# Editing a nanobody against a four-helix bundle protein

The site on the four-helix bundle protein from Persicimonas caeni poses a problem of uneven chemistry: a binder must cover aromatic rings and a low, alanine-rich stretch of helix while accommodating the polar groups around them. All structures and binding effects described here are predicted by computation; none is measured.

Target sequence: MRYKRKYTRPHENWVIWKLAMTLCGLTYRITKQIPRDEMWGLQSQMRRAAVSIPSYIAEGAAKGTSRQLRKFLYDSRASLSELETQLKICDDIGFIHAKDIDSAYRVIDNLSPALQAFITSVEGQIKT

Starting nanobody (VHH): EVQLVESGGGLVQAGGSLRLSCVASGITLRYSPLAWYRQPPGNERDWVATIVLDLTLYADSVKGRFTVSRDNAKNTLYLQMNSLEPEDTATYYCWDQLKFIWGQGTLVTVSS

Predicted structure:
Amino acid sequence: MRYKRKYTRPHENWVIWKLAMTLCGLTYRITKQIPRDEMWGLQSQMRRAAVSIPSYIAEGAAKGTSRQLRKFLYDSRASLSELETQLKICDDIGFIHAKDIDSAYRVIDNLSPALQAFITSVEGQIKT
Amino acid sequence: EVQLVESGGGLVQAGGSLRLSCVASGITLRYSPLAWYRQPPGNERDWVATIVLDLTLYADSVKGRFTVSRDNAKNTLYLQMNSLEPEDTATYYCWDQLKFIWGQGTLVTVSS
């Protein structure tokens, strides 16, 4: 039986957090294909970038102002860009099967525009 | 103050359609990241759809059947629900993601 948490944080309902969590889990699964001599190199770097995406969203949500939220959403977007590049490297080198690279890109195709739209929405709230 | 008021729920037969409305006040809808959630009887609220600016995203269970849209002039969010199934029976809520404000809900009942 799983422990049932007393509270869920409001950001856990954000579509960007949900998509980021999905991408993180997928990244851990597909990076198992990376050769063991890259365990402390590319594999570690990719997993760190993947964890950072939802972590920055959560951190920004915990701050008290829209300006702070925007800052952490920018950091999340930067980590997403880093992971996208690392996926391309894995695809070009052949470390990860093409179908698994495609699965990650399908999630990113939803997350990237959603994250940008969320940032733009936060910026609109700051100006008003 | 920000208020969200849902309407348009009701009883409908399976295969039918309904259009839900969520009228917002106290916010500029263009910059409000809004979502539809639903709460089936005896269950937790489930995400249905999100609209942020021109971006729309849907839960897999409703993709192709439901359409979220907005009318900025009327400050209103819509959920068009087609090909309804009994599993769609729930109270539907509109939700402002940034202000953490829920509407009071509108009940949709889909009968066999």
């Amino acid at each position: 039986m799983r422990y049932k948490r007393k509270y869920t944080r409001p950001h856990e309902n954000w579509v960007i957090w949900k998509l980021a969590m999905t991408l993180c889990g997928l990244t851990y699964r597909i990076t198992k294909q990376i050769p063991r001599d890259e365990m402390w190199g590319l594999q570690s770097q990719m997993r760190r970038a993947a964890v950072s995406i939802p972590s920055y969203i959560a951190e920004g949500a915990a701050k008290g102002t829209s300006r702070q939220l925007r800052k952490f959403l920018y950091d999340s977007r930067a980590s997403l860009s880093e992971l996208e590049t690392q996926l391309k490297i894995c695809d070009d080198i052949g470390f990860i099967h093409a179908k698994d690279i495609d699965s990650a890109y399908r999630v990113i195709d939803n997350l990237s525009p959603a994250l940008q739209a969320f940032i733009t929405s936060v910026e609109g709230q700051i100006k008003t | 103050e920000v208020q969200l008021v849902e309407s348009g729920g009701g009883l409908v037969q399976a295969g039918g359609s309904l259009r839900l409305s969520c009228v917002a006040s106290g916010i500029t809808l263009r910059y409000s990241p809004l979502a539809w959630y639903r709460q089936p009887p005896g269950n937790e609220r489930d995400w249905v759809a999100t609209i942020v600016l021109d971006l729309t995203l849907y839960a897999d269970s409703v993709k192709g059947r439901f359409t979220v849209s907005r009318d900025n002039a009327k400050n209103t969010l819509y959920l068009q629900m087609n090909s309804l199934e009994p599993e769609d029976t729930a109270t539907y809520y509109c939700w402002d993601q940034l202000k953490f404000i829920w509407g009071q809900g509108t009940l949709v009942t889909v009968s066999s």

Numbering is sequential along each chain and follows no antibody scheme. Initially, the binder's CDR2 lies against target Val15 and the helix from Asn110 to Thr120. CDR1 meets that helix farther along, and CDR3 covers target Trp14 and Phe118. Each variant is made from, and compared with, the template: the best design so far.

## S32P and F100Y

Together, S32P and F100Y give a poorer predicted binder. In the template, Ser32 of CDR1 only grazes target Ser121 and Gln125, while Phe100 of CDR3 rests on target Pro10 and Trp14. The variant has no reliable pose. Proline may constrain the loop, or the new hydroxyl may be awkward to bury, but the two effects cannot be separated.

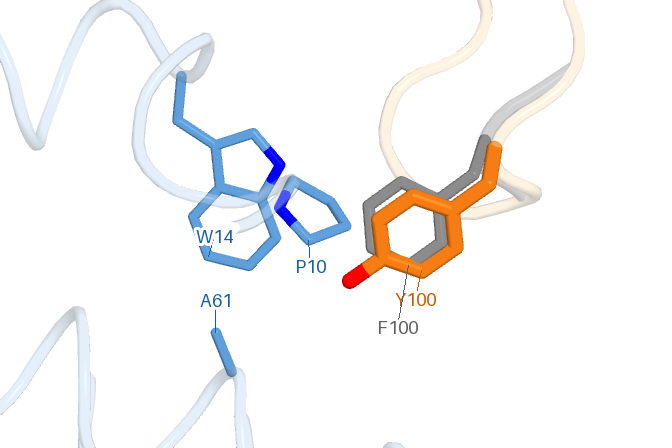
F100Y overlaid on the template's pose near target Pro10 and Trp14, with the old side chain gray, the new one orange and target residues blue. Here and below, any dashes link polar atoms that lie close in one sampled model; the text goes by what most predictions agree on, which may be fewer bonds.

## L53V

The L53V variant is predicted to bind worse. Leu53 in CDR2 lies against target Ala117 and Thr120. Valine is one carbon smaller and may fall short of the helix, although the modelled complex is too uncertain to show this.

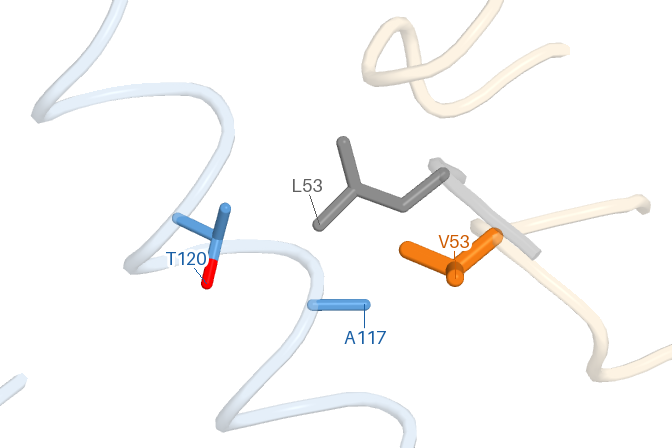
L53V beside target Ala117 and Thr120.

## L98I

L98I yields a poorer predicted binder. The template's Leu98, in CDR3, sits among target Phe118, Val122 and Gln125; isoleucine cannot be placed with confidence. Since the two are isomers, the likely issue is shape, with branching next to the backbone fitting this spot less well.

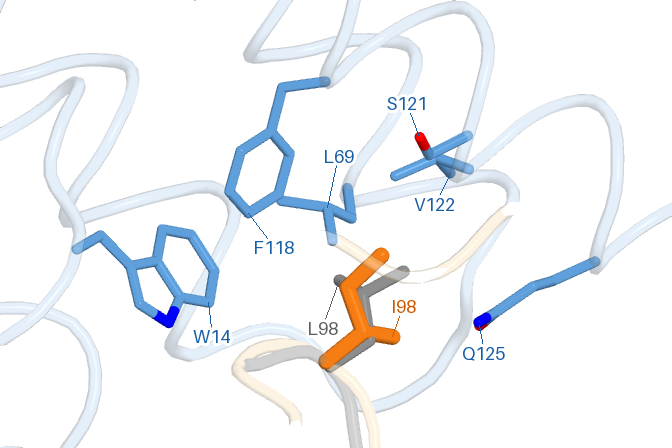
L98I among target Phe118, Val122 and Gln125.

## P33M and Q97Y

With P33M and Q97Y, the nanobody is predicted to bind worse. Pro33 in CDR1 and Gln97 in CDR3 both touch target Phe118, and Gln97 also meets target Trp14 through packing and a backbone hydrogen bond. Two larger side chains may crowd these rings, but no dependable pose emerges, and neither edit can be blamed alone.

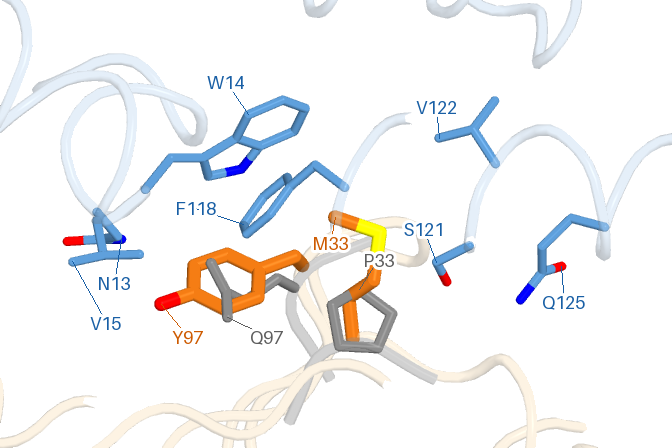
Q97Y and P33M near target Trp14 and Phe118.

## L57I

L57I leaves predicted binding about the same, so the template keeps leucine. Leu57 in CDR2 touches target Val15 and Asn110. Isoleucine retains only Val15, while binder Leu98 picks up target Trp14. The Asn110 contact may be dispensable, or its loss may be offset.

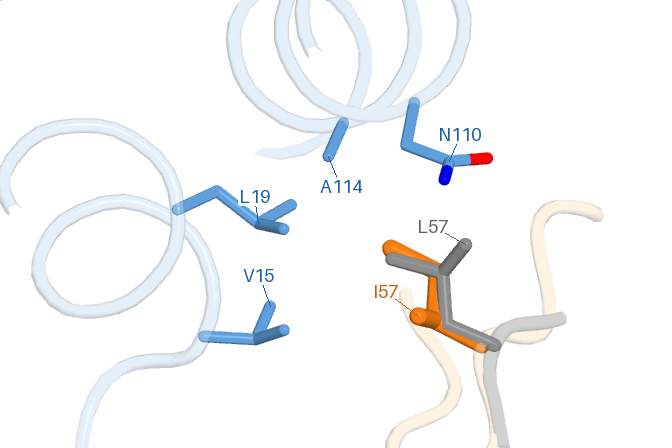
L57I with target Val15 and Asn110.

## Q97L

Q97L makes a much poorer predicted binder. The template's Gln97 lies against target Trp14 and Phe118, and the variant's contacts are unresolved. Leucine might seem suited to aromatic neighbors and could in principle keep the backbone hydrogen bond. The result suggests that this position needs polarity, or a shape that leucine lacks.

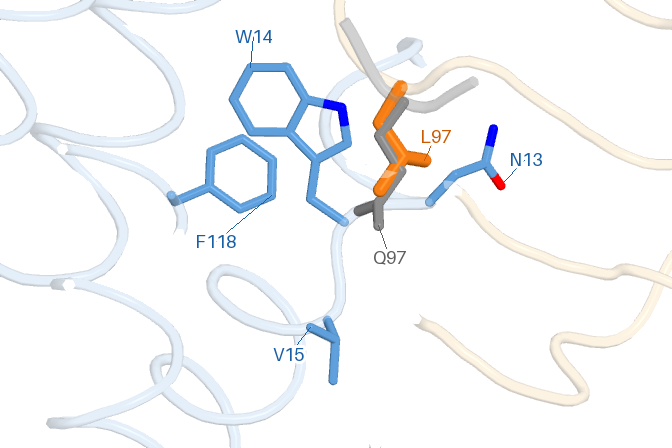
Q97L next to target Trp14 and Phe118.

## T50R

The T50R variant is predicted to bind far worse. Thr50, at the start of CDR2, rests against target Val15. No trustworthy pose is found with arginine, whose long, charged side chain probably fits badly against a small hydrophobic partner and may be repelled by nearby target Lys18.

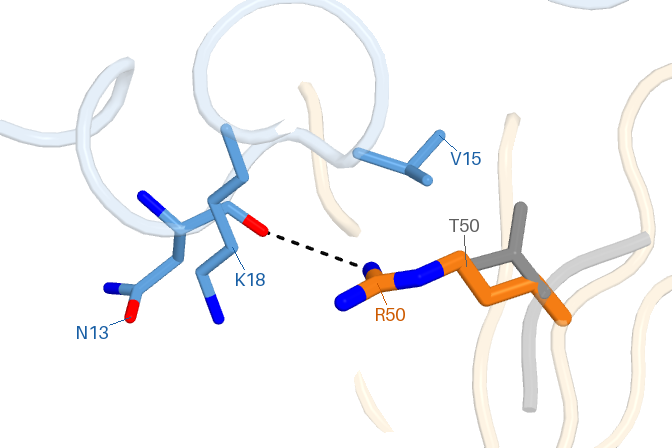
T50R near target Val15 and Lys18.

## T50S and L98Y

Combining T50S with L98Y produces a much poorer predicted binder. Serine removes a methyl group from a binder residue touching target Val15, while tyrosine puts a large ring where leucine meets target Phe118, Val122 and Gln125. Lost packing or crowding could be responsible; the uncertain complex distinguishes neither.

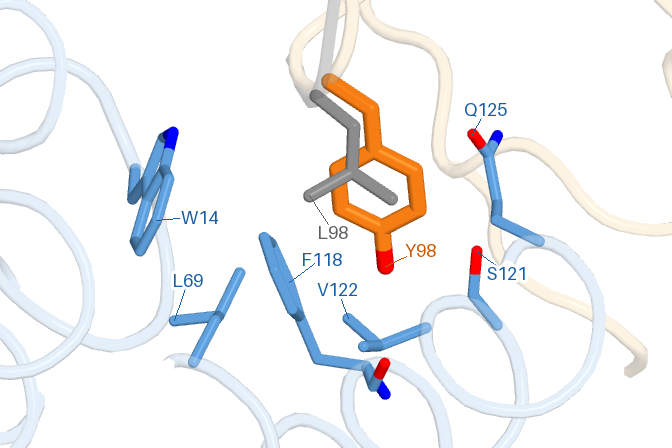
L98Y superimposed on the template's pose, with target Phe118, Val122 and Gln125.

## L53I and L55V

The pair L53I and L55V gives a better predicted binder and becomes the template. In CDR2, Ile53 keeps target Ala117 and Thr120 and adds Ser121. Val55, though smaller than leucine, still covers target Pro113, Ala114 and Ala117. Binder Leu98 also gains target Trp14. These less flexible, beta-branched side chains may sit more neatly on the shallow helix face, but the credit belongs to the pair.

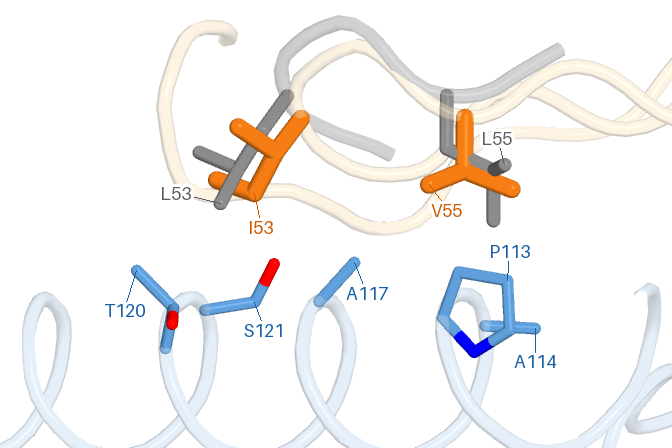
L55V and L53I along target Pro113, Ala114, Ala117, Thr120 and Ser121.

## V52F

With V52F, the design is predicted to bind worse. In the current template, Val52 of CDR2 contacts target Ala117 and Phe118. Phenylalanine might pair with the target's ring, yet no reliable arrangement appears, suggesting too little room for an aromatic side chain.

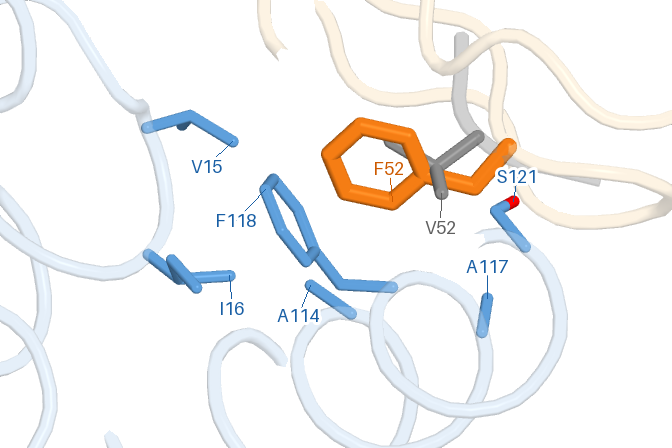
V52F facing target Ala117 and Phe118.

## V52R and Q97R

A much poorer predicted binder results from V52R with Q97R. Binder Val52 and Gln97 share target Phe118 and touch target Ala117 and Trp14, respectively. The arginines cannot be located with confidence. Burying their bulk and charge on this nonpolar patch is probably costly, though each one's share is unknown.

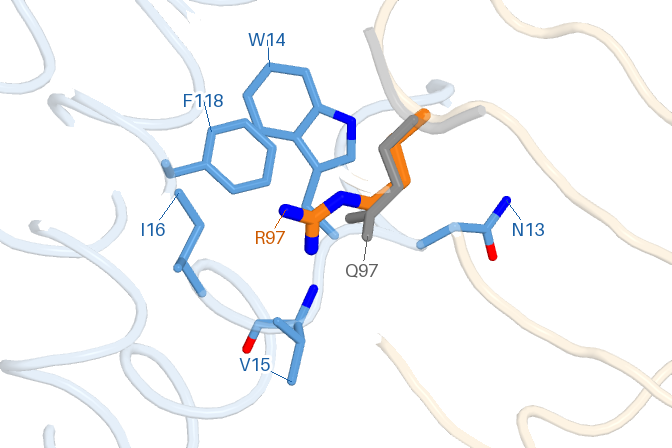
Q97R laid onto the template's pose beside target Trp14 and Phe118.

## Y31F

The Y31F variant is predicted to bind about as well as the template and is not carried forward. Like tyrosine, Phe31 in CDR1 lies on target Ser121 and Gly124 and hydrogen-bonds through its backbone to target Gln125. Binder Trp47 regains a starting contact with target Val15. The hydroxyl appears to contribute little.

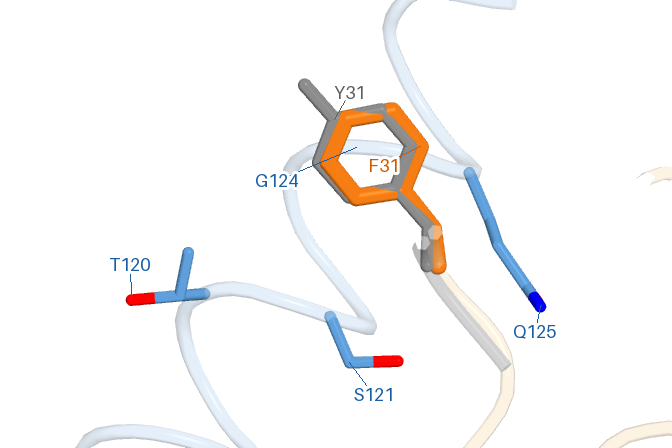
Y31F against target Ser121, Gly124 and Gln125.

## P33Y and L57H

P33Y and L57H together make a far poorer predicted binder. Tyrosine replaces the binder's compact proline against target Phe118, and polar histidine replaces its leucine against target Val15 and Asn110. Crowding and weaker hydrophobic packing are both plausible, but the variant offers no dependable contacts to inspect.

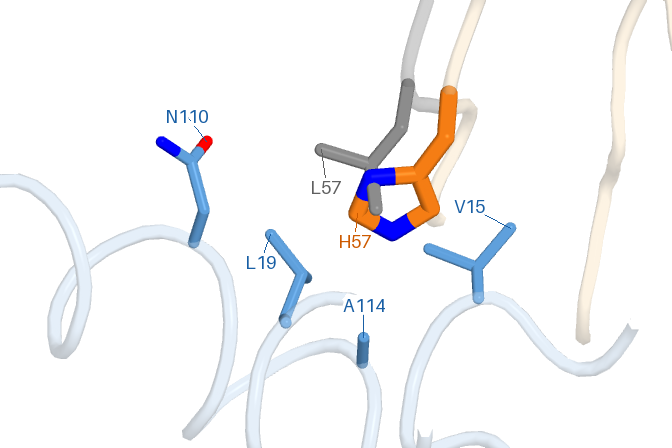
L57H near target Val15 and Asn110.

## V52T and F100Y

The variant carrying V52T and F100Y is predicted to bind much worse. Each edit brings a hydroxyl to a nonpolar contact: binder position 52 against target Ala117 and Phe118, and position 100 against target Pro10 and Trp14. The pose is uncertain, but stripping water from these groups may be costly. F100Y now appears in two poorer variants, neither of which isolates it.

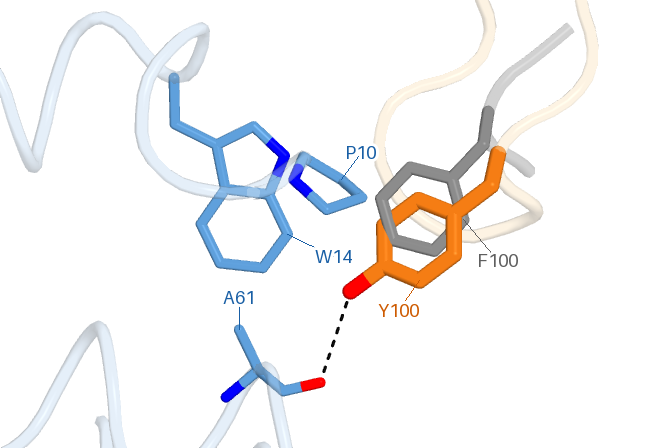
F100Y with target Pro10, Trp14 and Ala61.

## I53R

I53R turns the template into a much poorer predicted binder. Binder Ile53 spans target Ala117, Thr120 and Ser121, whereas arginine has no well-defined placement. Despite its two hydroxyls, this patch seems to prefer a mid-sized aliphatic partner to a long, charged one.

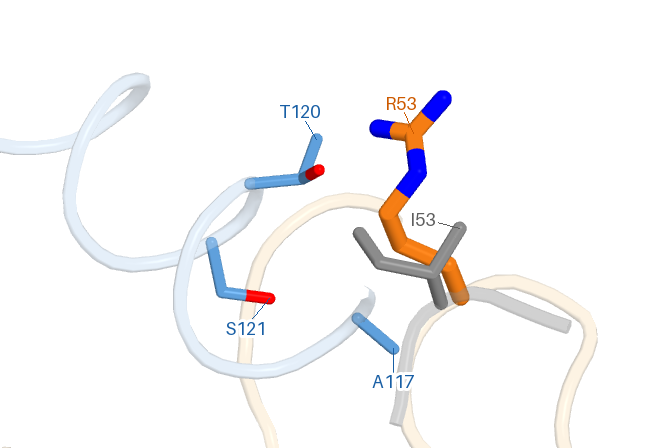
I53R beside target Ala117, Thr120 and Ser121.

## P33G

After P33G, the nanobody is predicted to bind far worse. Glycine removes the ring that rests on target Phe118 and frees the CDR1 backbone. No convincing complex is modelled, so the loss could reflect packing, loop rigidity or both.

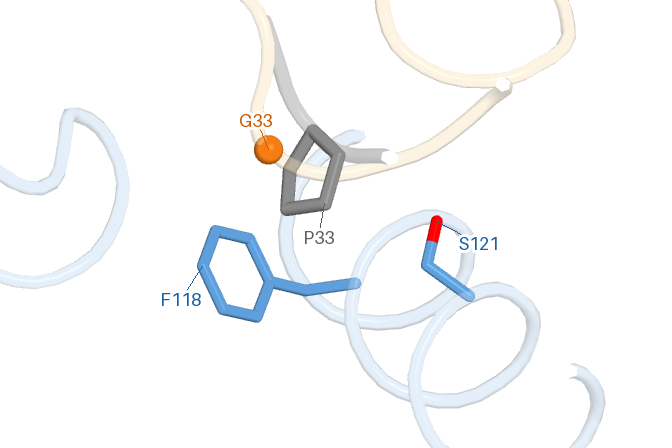
P33G overlaid on the template's pose near target Phe118 and Ser121.

## V52I

The V52I variant is a better predicted binder and replaces the template. Binder Ile52 keeps target Ala117 and Phe118, while binder Pro33 gains target Ser121 and framework Trp47 gains target Val15. One extra carbon plausibly fills spare space without the bulk of phenylalanine.

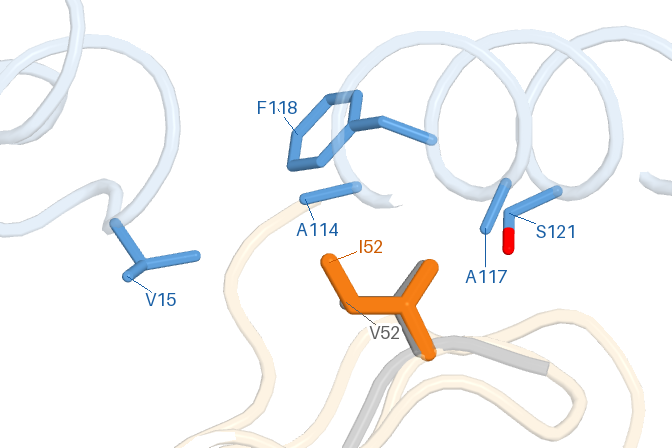
V52I next to target Ala117 and Phe118.

## Q97D

With Q97D, the design is predicted to bind much better, and the edit is kept. Binder Asp97 preserves the backbone hydrogen bond to target Trp14 and the packing against Trp14 and Phe118. The differences lie elsewhere: binder Tyr31, Trp47 and Ile52 gain packing against target Gln125, Lys18 and Ala114, respectively, while binder Leu98 loses a contact with target Ser121.

A shorter side chain that remains polar may let the surfaces settle together, consistent with the poorer variants containing leucine, tyrosine or arginine here. Negative charge may also help, but the residue's own contacts do not explain so large a gain.

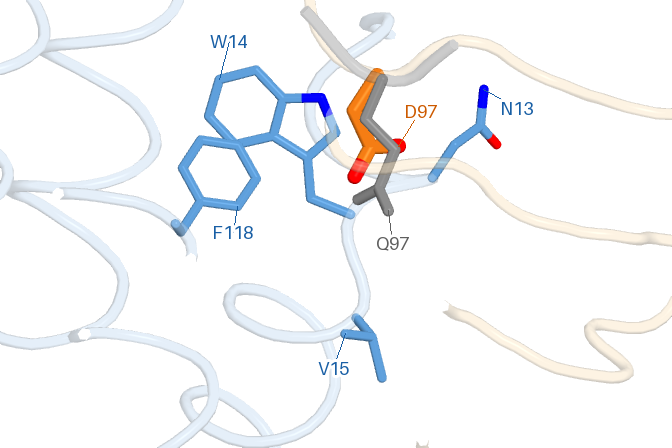
Q97D with target Asn13, Trp14, Val15 and Phe118.

## The design with V52I, L53I, L55V and Q97D

The best design overall carries these four edits. It is predicted to bind much better than the starting nanobody, and its interface is modelled with confidence.

Final sequence: EVQLVESGGGLVQAGGSLRLSCVASGITLRYSPLAWYRQPPGNERDWVATIIIDVTLYADSVKGRFTVSRDNAKNTLYLQMNSLEPEDTATYYCWDDLKFIWGQGTLVTVSS

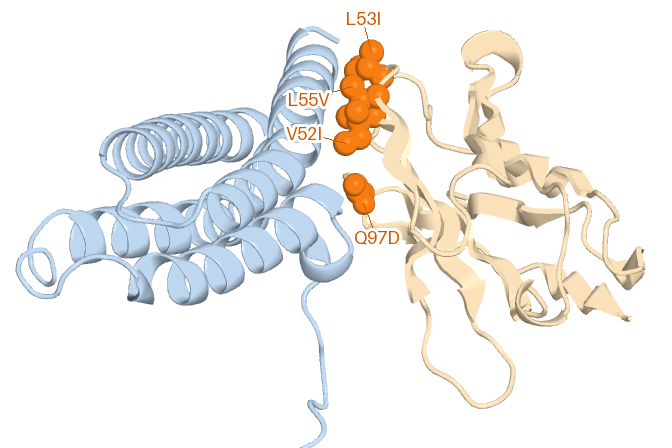
The whole final complex, with the target pale blue, the binder pale orange and side chains that differ from the start as orange spheres.

## What this target wants from a binder

Along the target helix from Pro113 to Ser121, the predictions favor closely sized aliphatic side chains in CDR2: isoleucine at 52, and the pairing of Ile53 with Val55. Against target Trp14 and Phe118, they favor short, polar aspartate at binder position 97, with Pro33 and Leu98 retained. Binder Phe100 covers target Pro10 and Trp14, while binder Thr50 and Leu57 cover target Val15.

Around this core, binder Tyr37 hydrogen-bonds to target Asn13 and Lys18, and binder Ser32 and Lys99 to target Gln125, although no variant isolates these bonds. Binder position 31 accepts tyrosine or phenylalanine, and 57 accepts leucine or isoleucine.

On the binder, the predictions disfavor arginine at 50 or 53, phenylalanine at 52, valine at 53, glycine at 33, leucine at 97 and isoleucine at 98. Added hydroxyls at 52 and 100 are suspect, though seen only in paired edits. Overall, they favor small adjustments of length and branching, matched to each position, over added bulk.